# A nanobody against the GLD domain of AGAP1

The starting design is a 126-residue nanobody that has no well-defined position on its target, the GLD domain of Xenopus laevis Arf-GAP with GTPase, ANK repeat and PH domain-containing protein 1 (AGAP1). Every structure and change in binding described here is computed, not measured.

Target sequence: RSVPELKVGIVGNLASGKSALVHRYLTGTYVQEESPEGGRFKKEIVVDGQSYLLLIRDEGGPPEAQFAMWVDAVIFVFSLEDEISFQTVYHYYSRLANYRNTSEIPMVLVGTQDAISGSNPRVIDDSRARKLSNDLKRCTYYETCATYGLNVERVFQDVAQKIVATRKKQQLSIG

Starting nanobody sequence: EVQLVESGGGLVQAGGSLRLFCAASGFTISNYYMAWLRQAPGKRREWVADISNSGSTDYADSVKDRFTISRDNAKNTVSLQMNSLKPEDTAIYFCARARQLGGGVYYLGSGGVDYWGQGTQVTVSS

Co-folded model of the target and the binder:
Amino acid sequence: RSVPELKVGIVGNLASGKSALVHRYLTGTYVQEESPEGGRFKKEIVVDGQSYLLLIRDEGGPPEAQFAMWVDAVIFVFSLEDEISFQTVYHYYSRLANYRNTSEIPMVLVGTQDAISGSNPRVIDDSRARKLSNDLKRCTYYETCATYGLNVERVFQDVAQKIVATRKKQQLSIG
Amino acid sequence: EVQLVESGGGLVQAGGSLRLFCAASGFTISNYYMAWLRQAPGKRREWVADISNSGSTDYADSVKDRFTISRDNAKNTVSLQMNSLKPEDTAIYFCARARQLGGGVYYLGSGGVDYWGQGTQVTVSS
Repeated sequence: RSVPELKVGIVGNLASGKSALVHRYLTGTYVQEESPEGGRFKKEIVVDGQSYLLLIRDEGGPPEAQFAMWVDAVIFVFSLEDEISFQTVYHYYSRLANYRNTSEIPMVLVGTQDAISGSNPRVIDDSRARKLSNDLKRCTYYETCATYGLNVERVFQDVAQKIVATRKKQQLSIG
Repeated sequence: EVQLVESGGGLVQAGGSLRLFCAASGFTISNYYMAWLRQAPGKRREWVADISNSGSTDYADSVKDRFTISRDNAKNTVSLQMNSLKPEDTAIYFCARARQLGGGVYYLGSGGVDYWGQGTQVTVSS
């Protein structure tokens, strides 16, 4: 009766654009304001022809023990025009690593473009973003734009597929 | 006019139980995710539990295995059974209707509920 669940945590500071990323994926629309309390979202999706219940937890602050033990995968989000949001990813990764072996957790890194403008230009270049990706166990890196939907669906589909692949490997190994 | 009216709160000793009820009017709960949220003194309102229109449940880690959310679509009510209560459970408890975002998506976070009631006080003494 129930479908299997995929538990995805979204972490980043209030300047990262993480709430807009989640809303764009779920609704196809752009919401400018970040949510300080975060949120919980549920959506049924299909991965490799099978239905799953995607549980998205937009975490309102640094990852704590309950969040860390809950997730199957984590998306780290920073904004390409905001240095503090970028540095916060290192901090939040370190917090997660205190609770979980991050080599065993699928991770994706996202740099958001939504807030870039003539008066607020990009400050995190590609080489810096790729260095952060490498420091986070070579996780996959995407640049997204919630306003126009660039790469938004791909981020969530990729992380869902990574969870499913991890589960299939575990099932075959245990046997 | 949508209304949610909570009842069943009160004073109870640690380790005790309470059952909260939520009566909905102005809409049929059968098509909505319904939720309980709570707000302790000086703290932000937090999500406690939700139940989908098909009956699937989810709980905050702090209440998991102690609280049970249920729905009765025929009576248009939602309830929350609270067992093994702790002083940390002291709060005003709110029944809420989850915001529908379209495409079968429900949002249960800050700004993610359409309506909630005035709440019912639960006080757990040590």

Numbering runs sequentially along each chain, not by an antibody scheme, and residues are the binder's unless identified as the target's. Each trial adds substitutions to the baseline, the best design so far, and is compared with it.

## CDR3 and the neighbouring loops

Trial 1 makes Y33E+Y107W+G109D+S110H, changing one CDR1 residue and three in CDR3, none with contacts that can be assigned. In this variant, predicted recognition of the target is poorer than in the baseline. Its placement is also uncertain, so the structure offers no explanation.

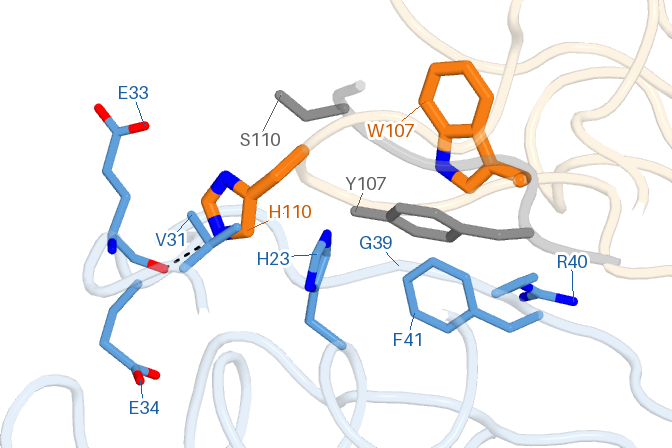
S110H and Y107W near target His23, Arg40 and Phe41, with the old binder laid onto the new pose, old side chains gray, new ones orange and target residues blue. Throughout, dashed lines are the polar contacts of just the one model drawn; only those that persist from model to model count as bonds in the text.

Trial 2, D58G+G104E+Y107Q+S110N, removes an acid from CDR2 and puts polar side chains into CDR3, again at positions with no known partners. The change seems to hurt predicted binding. No reliable pose emerges to show which substitution is responsible.

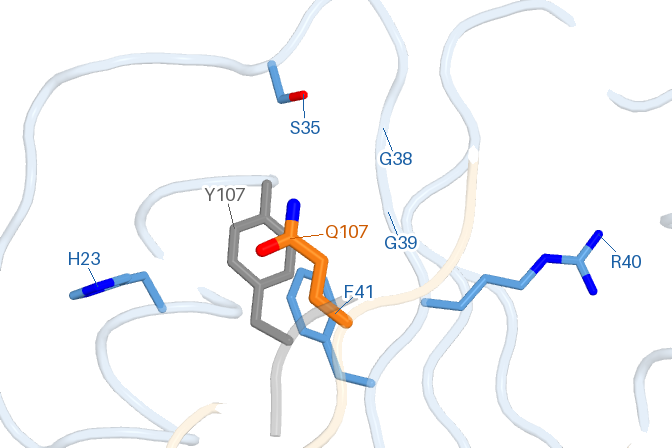
Y107Q beside target His23, Ser35, Arg40 and Phe41.

Trial 3, Y107L+L108W+S110T, shifts aromatic bulk one step along the still unplaced CDR3. For predicted binding to the target, the combination is about neutral. The binder remains without a clear site, and the starting design stays the baseline.

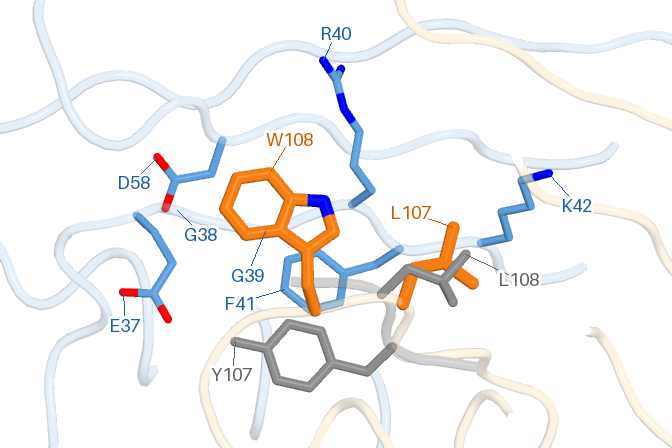
L108W and Y107L near target residues Glu37 through Lys42.

Trial 4, D50E+Y106W+Y107I+S110N, lengthens an acid in CDR2 and replaces two tyrosines and a serine in CDR3, all without defined contacts. The modelled complex is likely looser than with the baseline. Its geometry is too uncertain to suggest why.

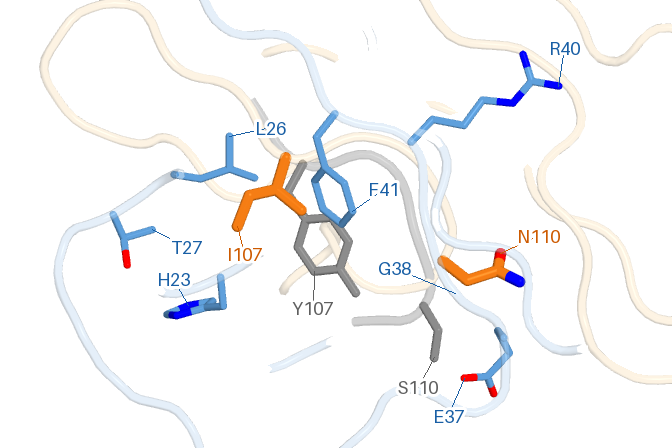
Y107I and S110N near target His23, Leu26, Arg40 and Phe41.

Trial 5, Y106T+Y107Q+L108V, shrinks three consecutive CDR3 side chains that have no established partners. The prediction places this variant above the starting design, and it becomes the baseline.

The binder now settles against a strand of the target. Thr106 and Val108 form backbone-to-backbone hydrogen bonds with target Lys42 and Arg40, respectively, much as neighbouring strands pair in a sheet. Val108 also rests against both of those residues, while Gln107 lies against target Phe41. Threonine and valine branch at the beta carbon and favor an extended backbone, which may encourage this pairing. No single substitution can take the credit, and Y107Q did not produce a defined pose in trial 2.

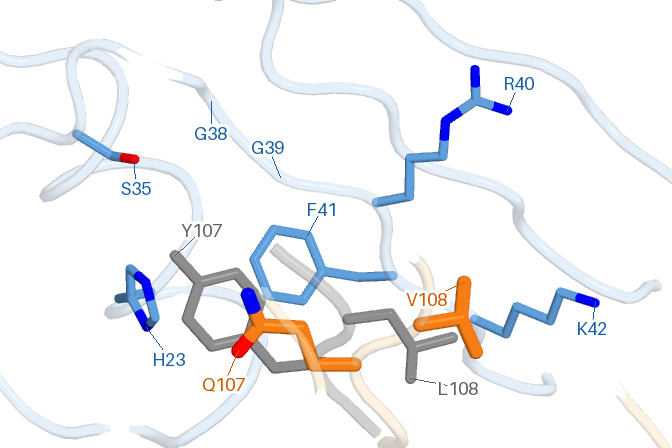
Y107Q and L108V alongside target Arg40, Phe41 and Lys42.

## The surface around target Lys42

Trial 6 makes Y33H+D58Y+V105Y+Q107M. In the baseline, Tyr33 leans on target Lys42 and Asp58 forms a salt bridge with it. Val105 touches target Leu26 and Lys43, and Gln107 touches target Phe41. Put simply, the substitutions are predicted to make the binder stick far less tightly. The defined pose disappears, plausibly because the lysine loses a charged partner while a large ring crowds the space Val105 occupied.

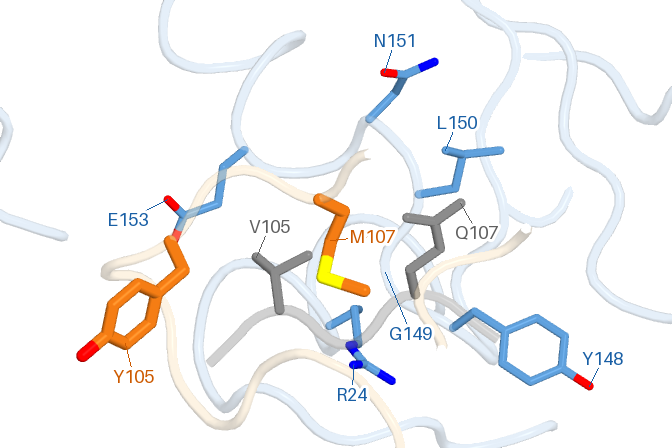
Q107M and V105Y near target Arg24, Tyr148 and Leu150, with the old binder laid onto the new pose.

Trial 7, T106F+Q107Y+V108L, changes the three residues that run along target Arg40, Phe41 and Lys42. Predicted recognition is poorer than in the baseline, and the binder no longer docks reliably. The segment is nearly back to its starting sequence, which supports the idea that smaller side chains suit this stretch.

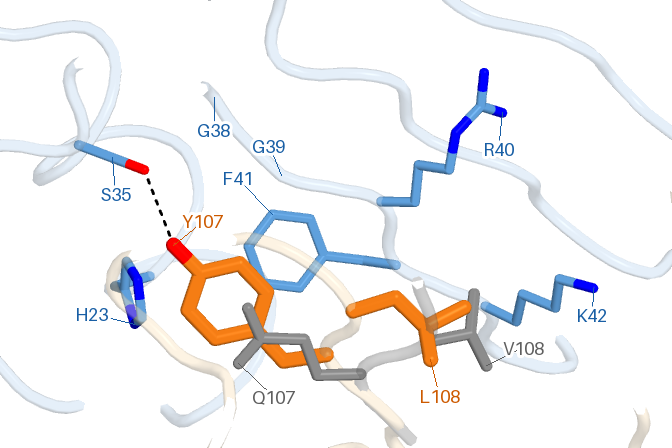
Q107Y and V108L beside target Arg40, Phe41 and Lys42.

Trial 8 makes D50Y+V105N+V108E. Asp50, like Asp58, forms a salt bridge with target Lys42. Val105 meets target Leu26 and Lys43, and Val108 meets target Arg40 and Lys42. The change seems to hurt predicted binding badly, and no new contacts can be trusted. Removing an ion pair while making both valines polar may sacrifice electrostatic attraction and nonpolar packing at once.

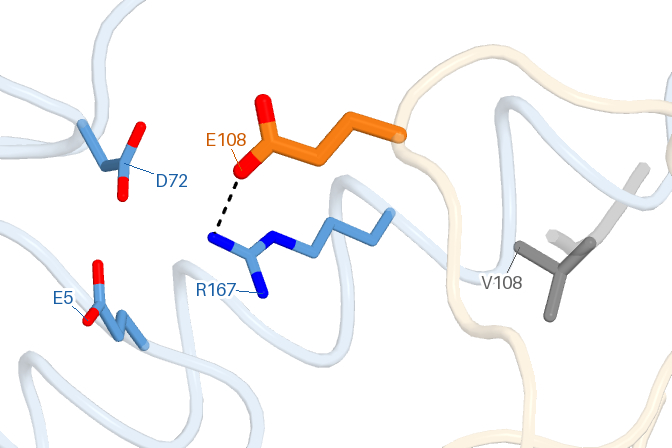
V108E near target Glu5, Asp72 and Arg167, with the old binder superimposed on the new pose.

Trial 9, D58E+V105W+V108E, lengthens an acid paired with target Lys42 and replaces the same two valines. For predicted binding, this is strongly detrimental, and the placement becomes uncertain. Glutamate might look attractive beside target Arg40 and Lys42, but arginine and lysine also have long hydrocarbon stems, which valine may suit better. The bulky tryptophan or the altered salt bridge could equally be responsible.

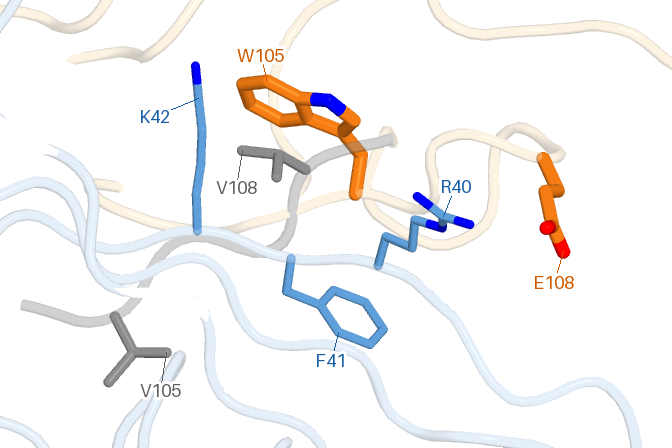
V105W and V108E near target Arg40, Phe41 and Lys42, with the old binder laid onto the new pose.

## The periphery and centre of the interface

Trial 10, I29F+G103P+S110V, changes one CDR1 and two CDR3 residues that make no lasting contact with the target. The modelled complex is likely much tighter than with the baseline, and all three substitutions are carried forward.

The new residues make no lasting contact either, but Gly104 gains a backbone hydrogen bond to the backbone of target Glu44, extending the strand pairing. Proline restricts a backbone that glycine leaves flexible, so Pro103 may hold its neighbour in position. That is only an inference, since Phe29 and Val110 could also shape the loops.

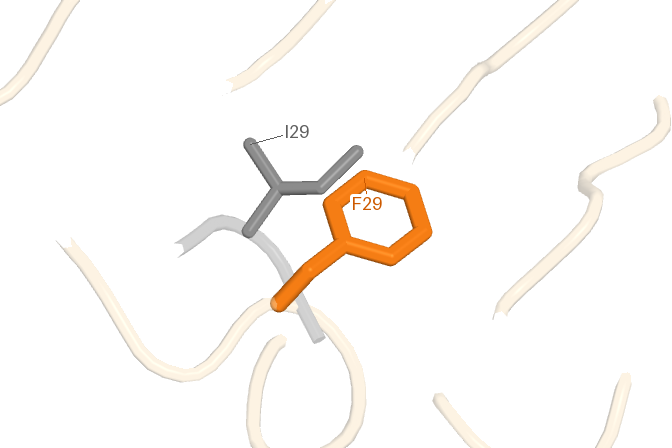
I29F, with no target residue close enough to be drawn.

Trial 11, Y33D+T106Y+Q107F, replaces the tyrosine resting on target Lys42, the threonine bonded to that lysine's backbone, and the glutamine against target Phe41. The prediction places it far below the baseline, with no dependable pose. Rings at 106 and 107 may obstruct the close approach that strand pairing needs, and aspartate cannot supply the broad surface of Tyr33.

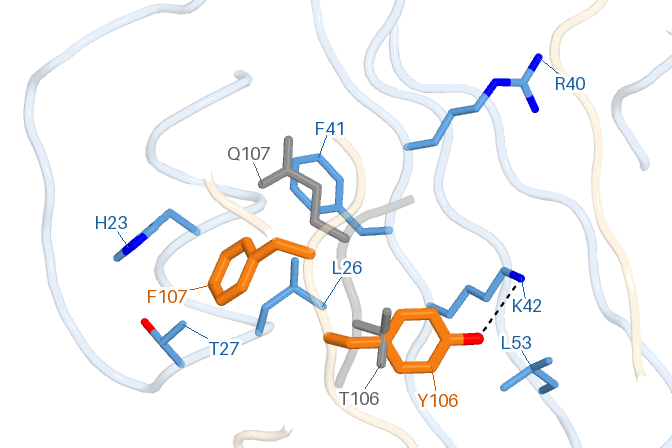
Q107F and T106Y near target Leu26, Thr27, Phe41 and Lys42.

Trial 12, V105Y+T106H+Q107S, alters the stretch that contacts target Leu26 and target Phe41 through Lys43. Put simply, the binder is expected to stick far less tightly. It loses its defined position, perhaps because two compact, beta-branched residues give way to rings while serine offers target Phe41 little to touch.

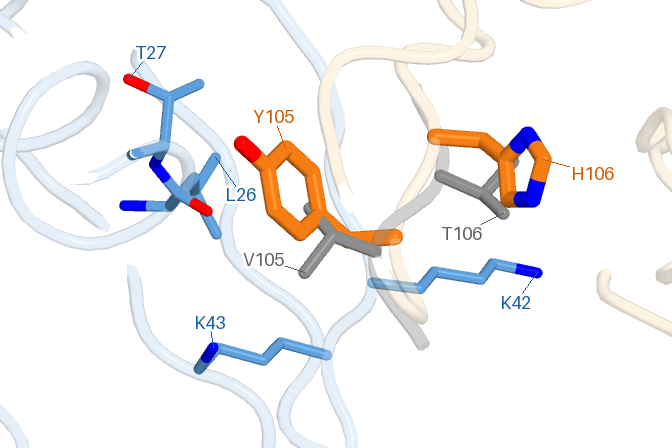
V105Y and T106H beside target Leu26, Thr27, Lys42 and Lys43.

Trial 13, V105F+T106Y+V108E, keeps Gln107 but changes the valine against target Leu26 and Lys43 and the residues bonded to target Lys42 and Arg40. Predicted recognition is far poorer than in the baseline, and the contacts become uncertain. Gln107 and a hydrophobic residue at 105 are apparently not enough, suggesting that size and shape along this segment matter too.

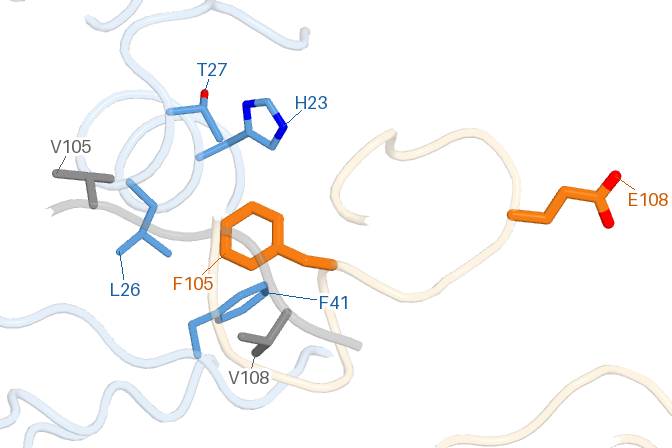
V105F and V108E near target His23, Leu26, Thr27 and Phe41, with the old binder overlaid on the new pose.

Trial 14, N53P+S54G+A98L+V113A, changes two residues each in CDR2 and CDR3, none in regular contact with the target. The change seems to help predicted binding, and this variant becomes the baseline. The replacements also lack steady partners, so contacts do not explain the gain. Proline followed by glycine often suits a turn, and the other pair might repack the base of CDR3, but neither effect is isolated.

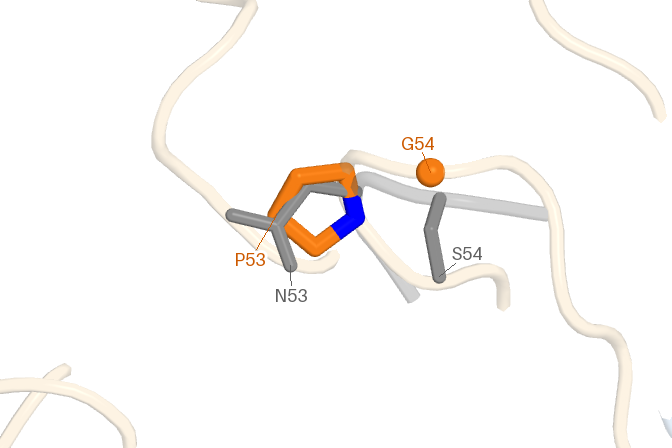
S54G and N53P, with no target residue near enough to be shown.

## CDR3 opposite target Arg40 to Glu44

Trial 15, P53N+Q107Y+V108L+V110S, restores four starting residues. Gln107 and Val108 lie along target Arg40 through Lys42, whereas Pro53 and Val110 have no consistent target contact. For predicted binding, the reversal is strongly detrimental, and the binder no longer has a clear site. Extra bulk at 107 and 108 is a plausible cause, as in trial 7, though indirect support from 53 and 110 may also be lost.

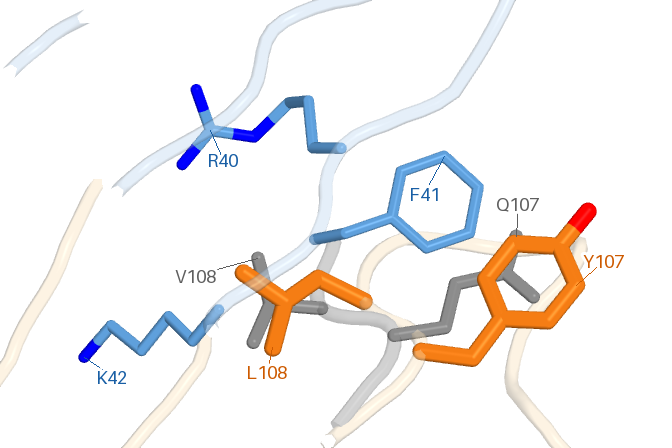
V108L and Q107Y next to target Arg40, Phe41 and Lys42.

Trial 16 makes Q107Y+V110I+A113V. Of the old residues, only Gln107 consistently touches the target, at Phe41. The modelled complex is likely much looser than with the baseline.

Here the pose survives: Tyr107 still lies against target Phe41, Val108 now touches that ring too, and Ile110 and Val113 have no steady partners. The contacts therefore do not explain the loss. Tyrosine at 107 is a suspect because it also appears in trials 7 and 15, but it is never introduced alone.

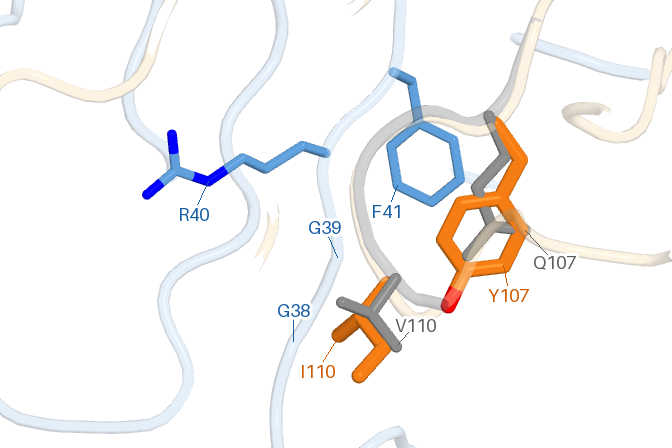
Q107Y and V110I near target Gly38, Gly39, Arg40 and Phe41.

Trial 17 makes Q100R+T106V+V108T+D114E. It swaps the threonine and valine bonded to target Lys42 and Arg40, and changes two residues with no lasting contacts. The prediction places it roughly level with the baseline, which is retained.

Both backbone hydrogen bonds persist, and Arg100 and Glu114 find no steady partners. Val106 adds packing against target Lys42, while Thr108 keeps its packing on that lysine but loses it on target Arg40. Valine and threonine are similar in shape, so a small branched side chain may matter more here than polarity.

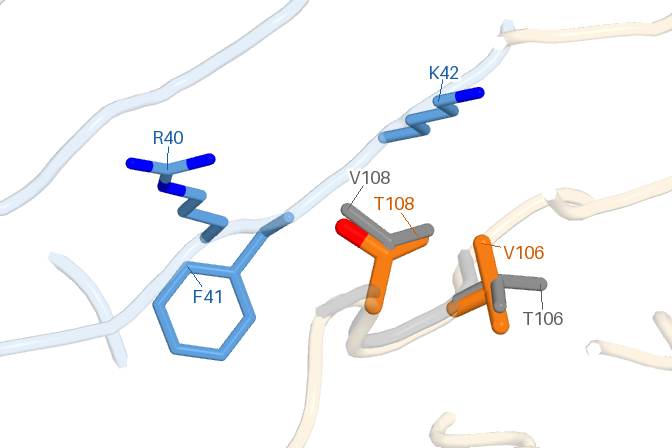
V108T and T106V alongside target Arg40, Phe41 and Lys42.

Trial 18, Y33Q+G104K+V105G+Q107V, replaces the glycine bonded to target Glu44 and the side chains resting on target Lys42, Leu26, Lys43 and Phe41. Put simply, the binder is predicted to stick far less tightly. It has no settled pose, possibly because packing surface is stripped away while position 104 loses the backbone freedom of glycine.

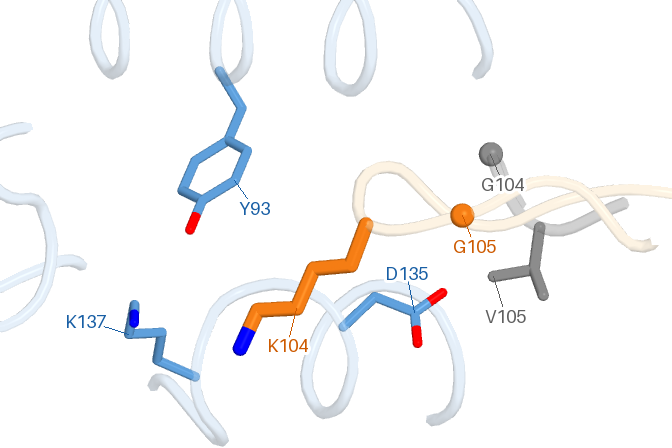
G104K and V105G near target Tyr93, Asp135 and Lys137, with the old binder laid onto the new pose.

Trial 19, G104N+V105Q+T106I, changes the residues facing target Lys42 through Glu44 and target Leu26. Predicted recognition is far poorer than in the baseline, and the placement is unresolved. Losing Gly104 or the nonpolar Val105 could account for this. Isoleucine keeps the branching at 106, but whether its extra size is tolerated cannot be separated out.

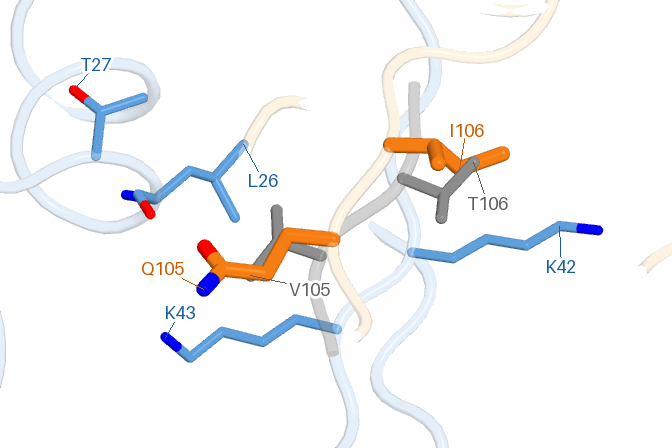
V105Q and T106I beside target Leu26, Thr27, Lys42 and Lys43.

## The interface as a whole

The best design is the one from trial 14, with predicted binding far better than that of the start. It carries Y106T+Y107Q+L108V, I29F+G103P+S110V and N53P+S54G+A98L+V113A.

Final nanobody sequence: EVQLVESGGGLVQAGGSLRLFCAASGFTFSNYYMAWLRQAPGKRREWVADISPGGSTDYADSVKDRFTISRDNAKNTVSLQMNSLKPEDTAIYFCARLRQLGPGVTQVGVGGADYWGQGTQVTVSS

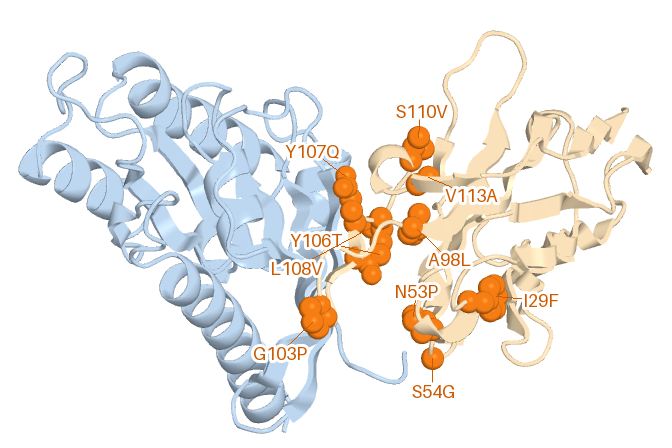
The whole final complex, with the target pale blue, the binder pale orange and side chains that differ from the start shown as orange spheres.

The predictions favor a CDR3 that pairs with the target's strand, with the backbones of Gly104, Thr106 and Val108 bonded to target Glu44, Lys42 and Arg40. They favor glycine at 104, a compact nonpolar valine at 105 against target Leu26 and Lys43, and small beta-branched residues at 106 and 108. Gln107 covers target Phe41, joined by Leu101, which also touches target Thr27. Around target Lys42, the favored arrangement is an aromatic Tyr33 with acidic Asp50 and Asp58. Changes outside the contact surface are also worth exploring, as with the sets that brought in Pro103 and Pro53.

The predictions disfavor combinations that put rings at 105 through 107, put leucine or glutamate at 108, replace Gly104 or Val105, or disturb Tyr33, Asp50 or Asp58. Because every trial changes several residues, these preferences are better supported as a pattern than at any single position.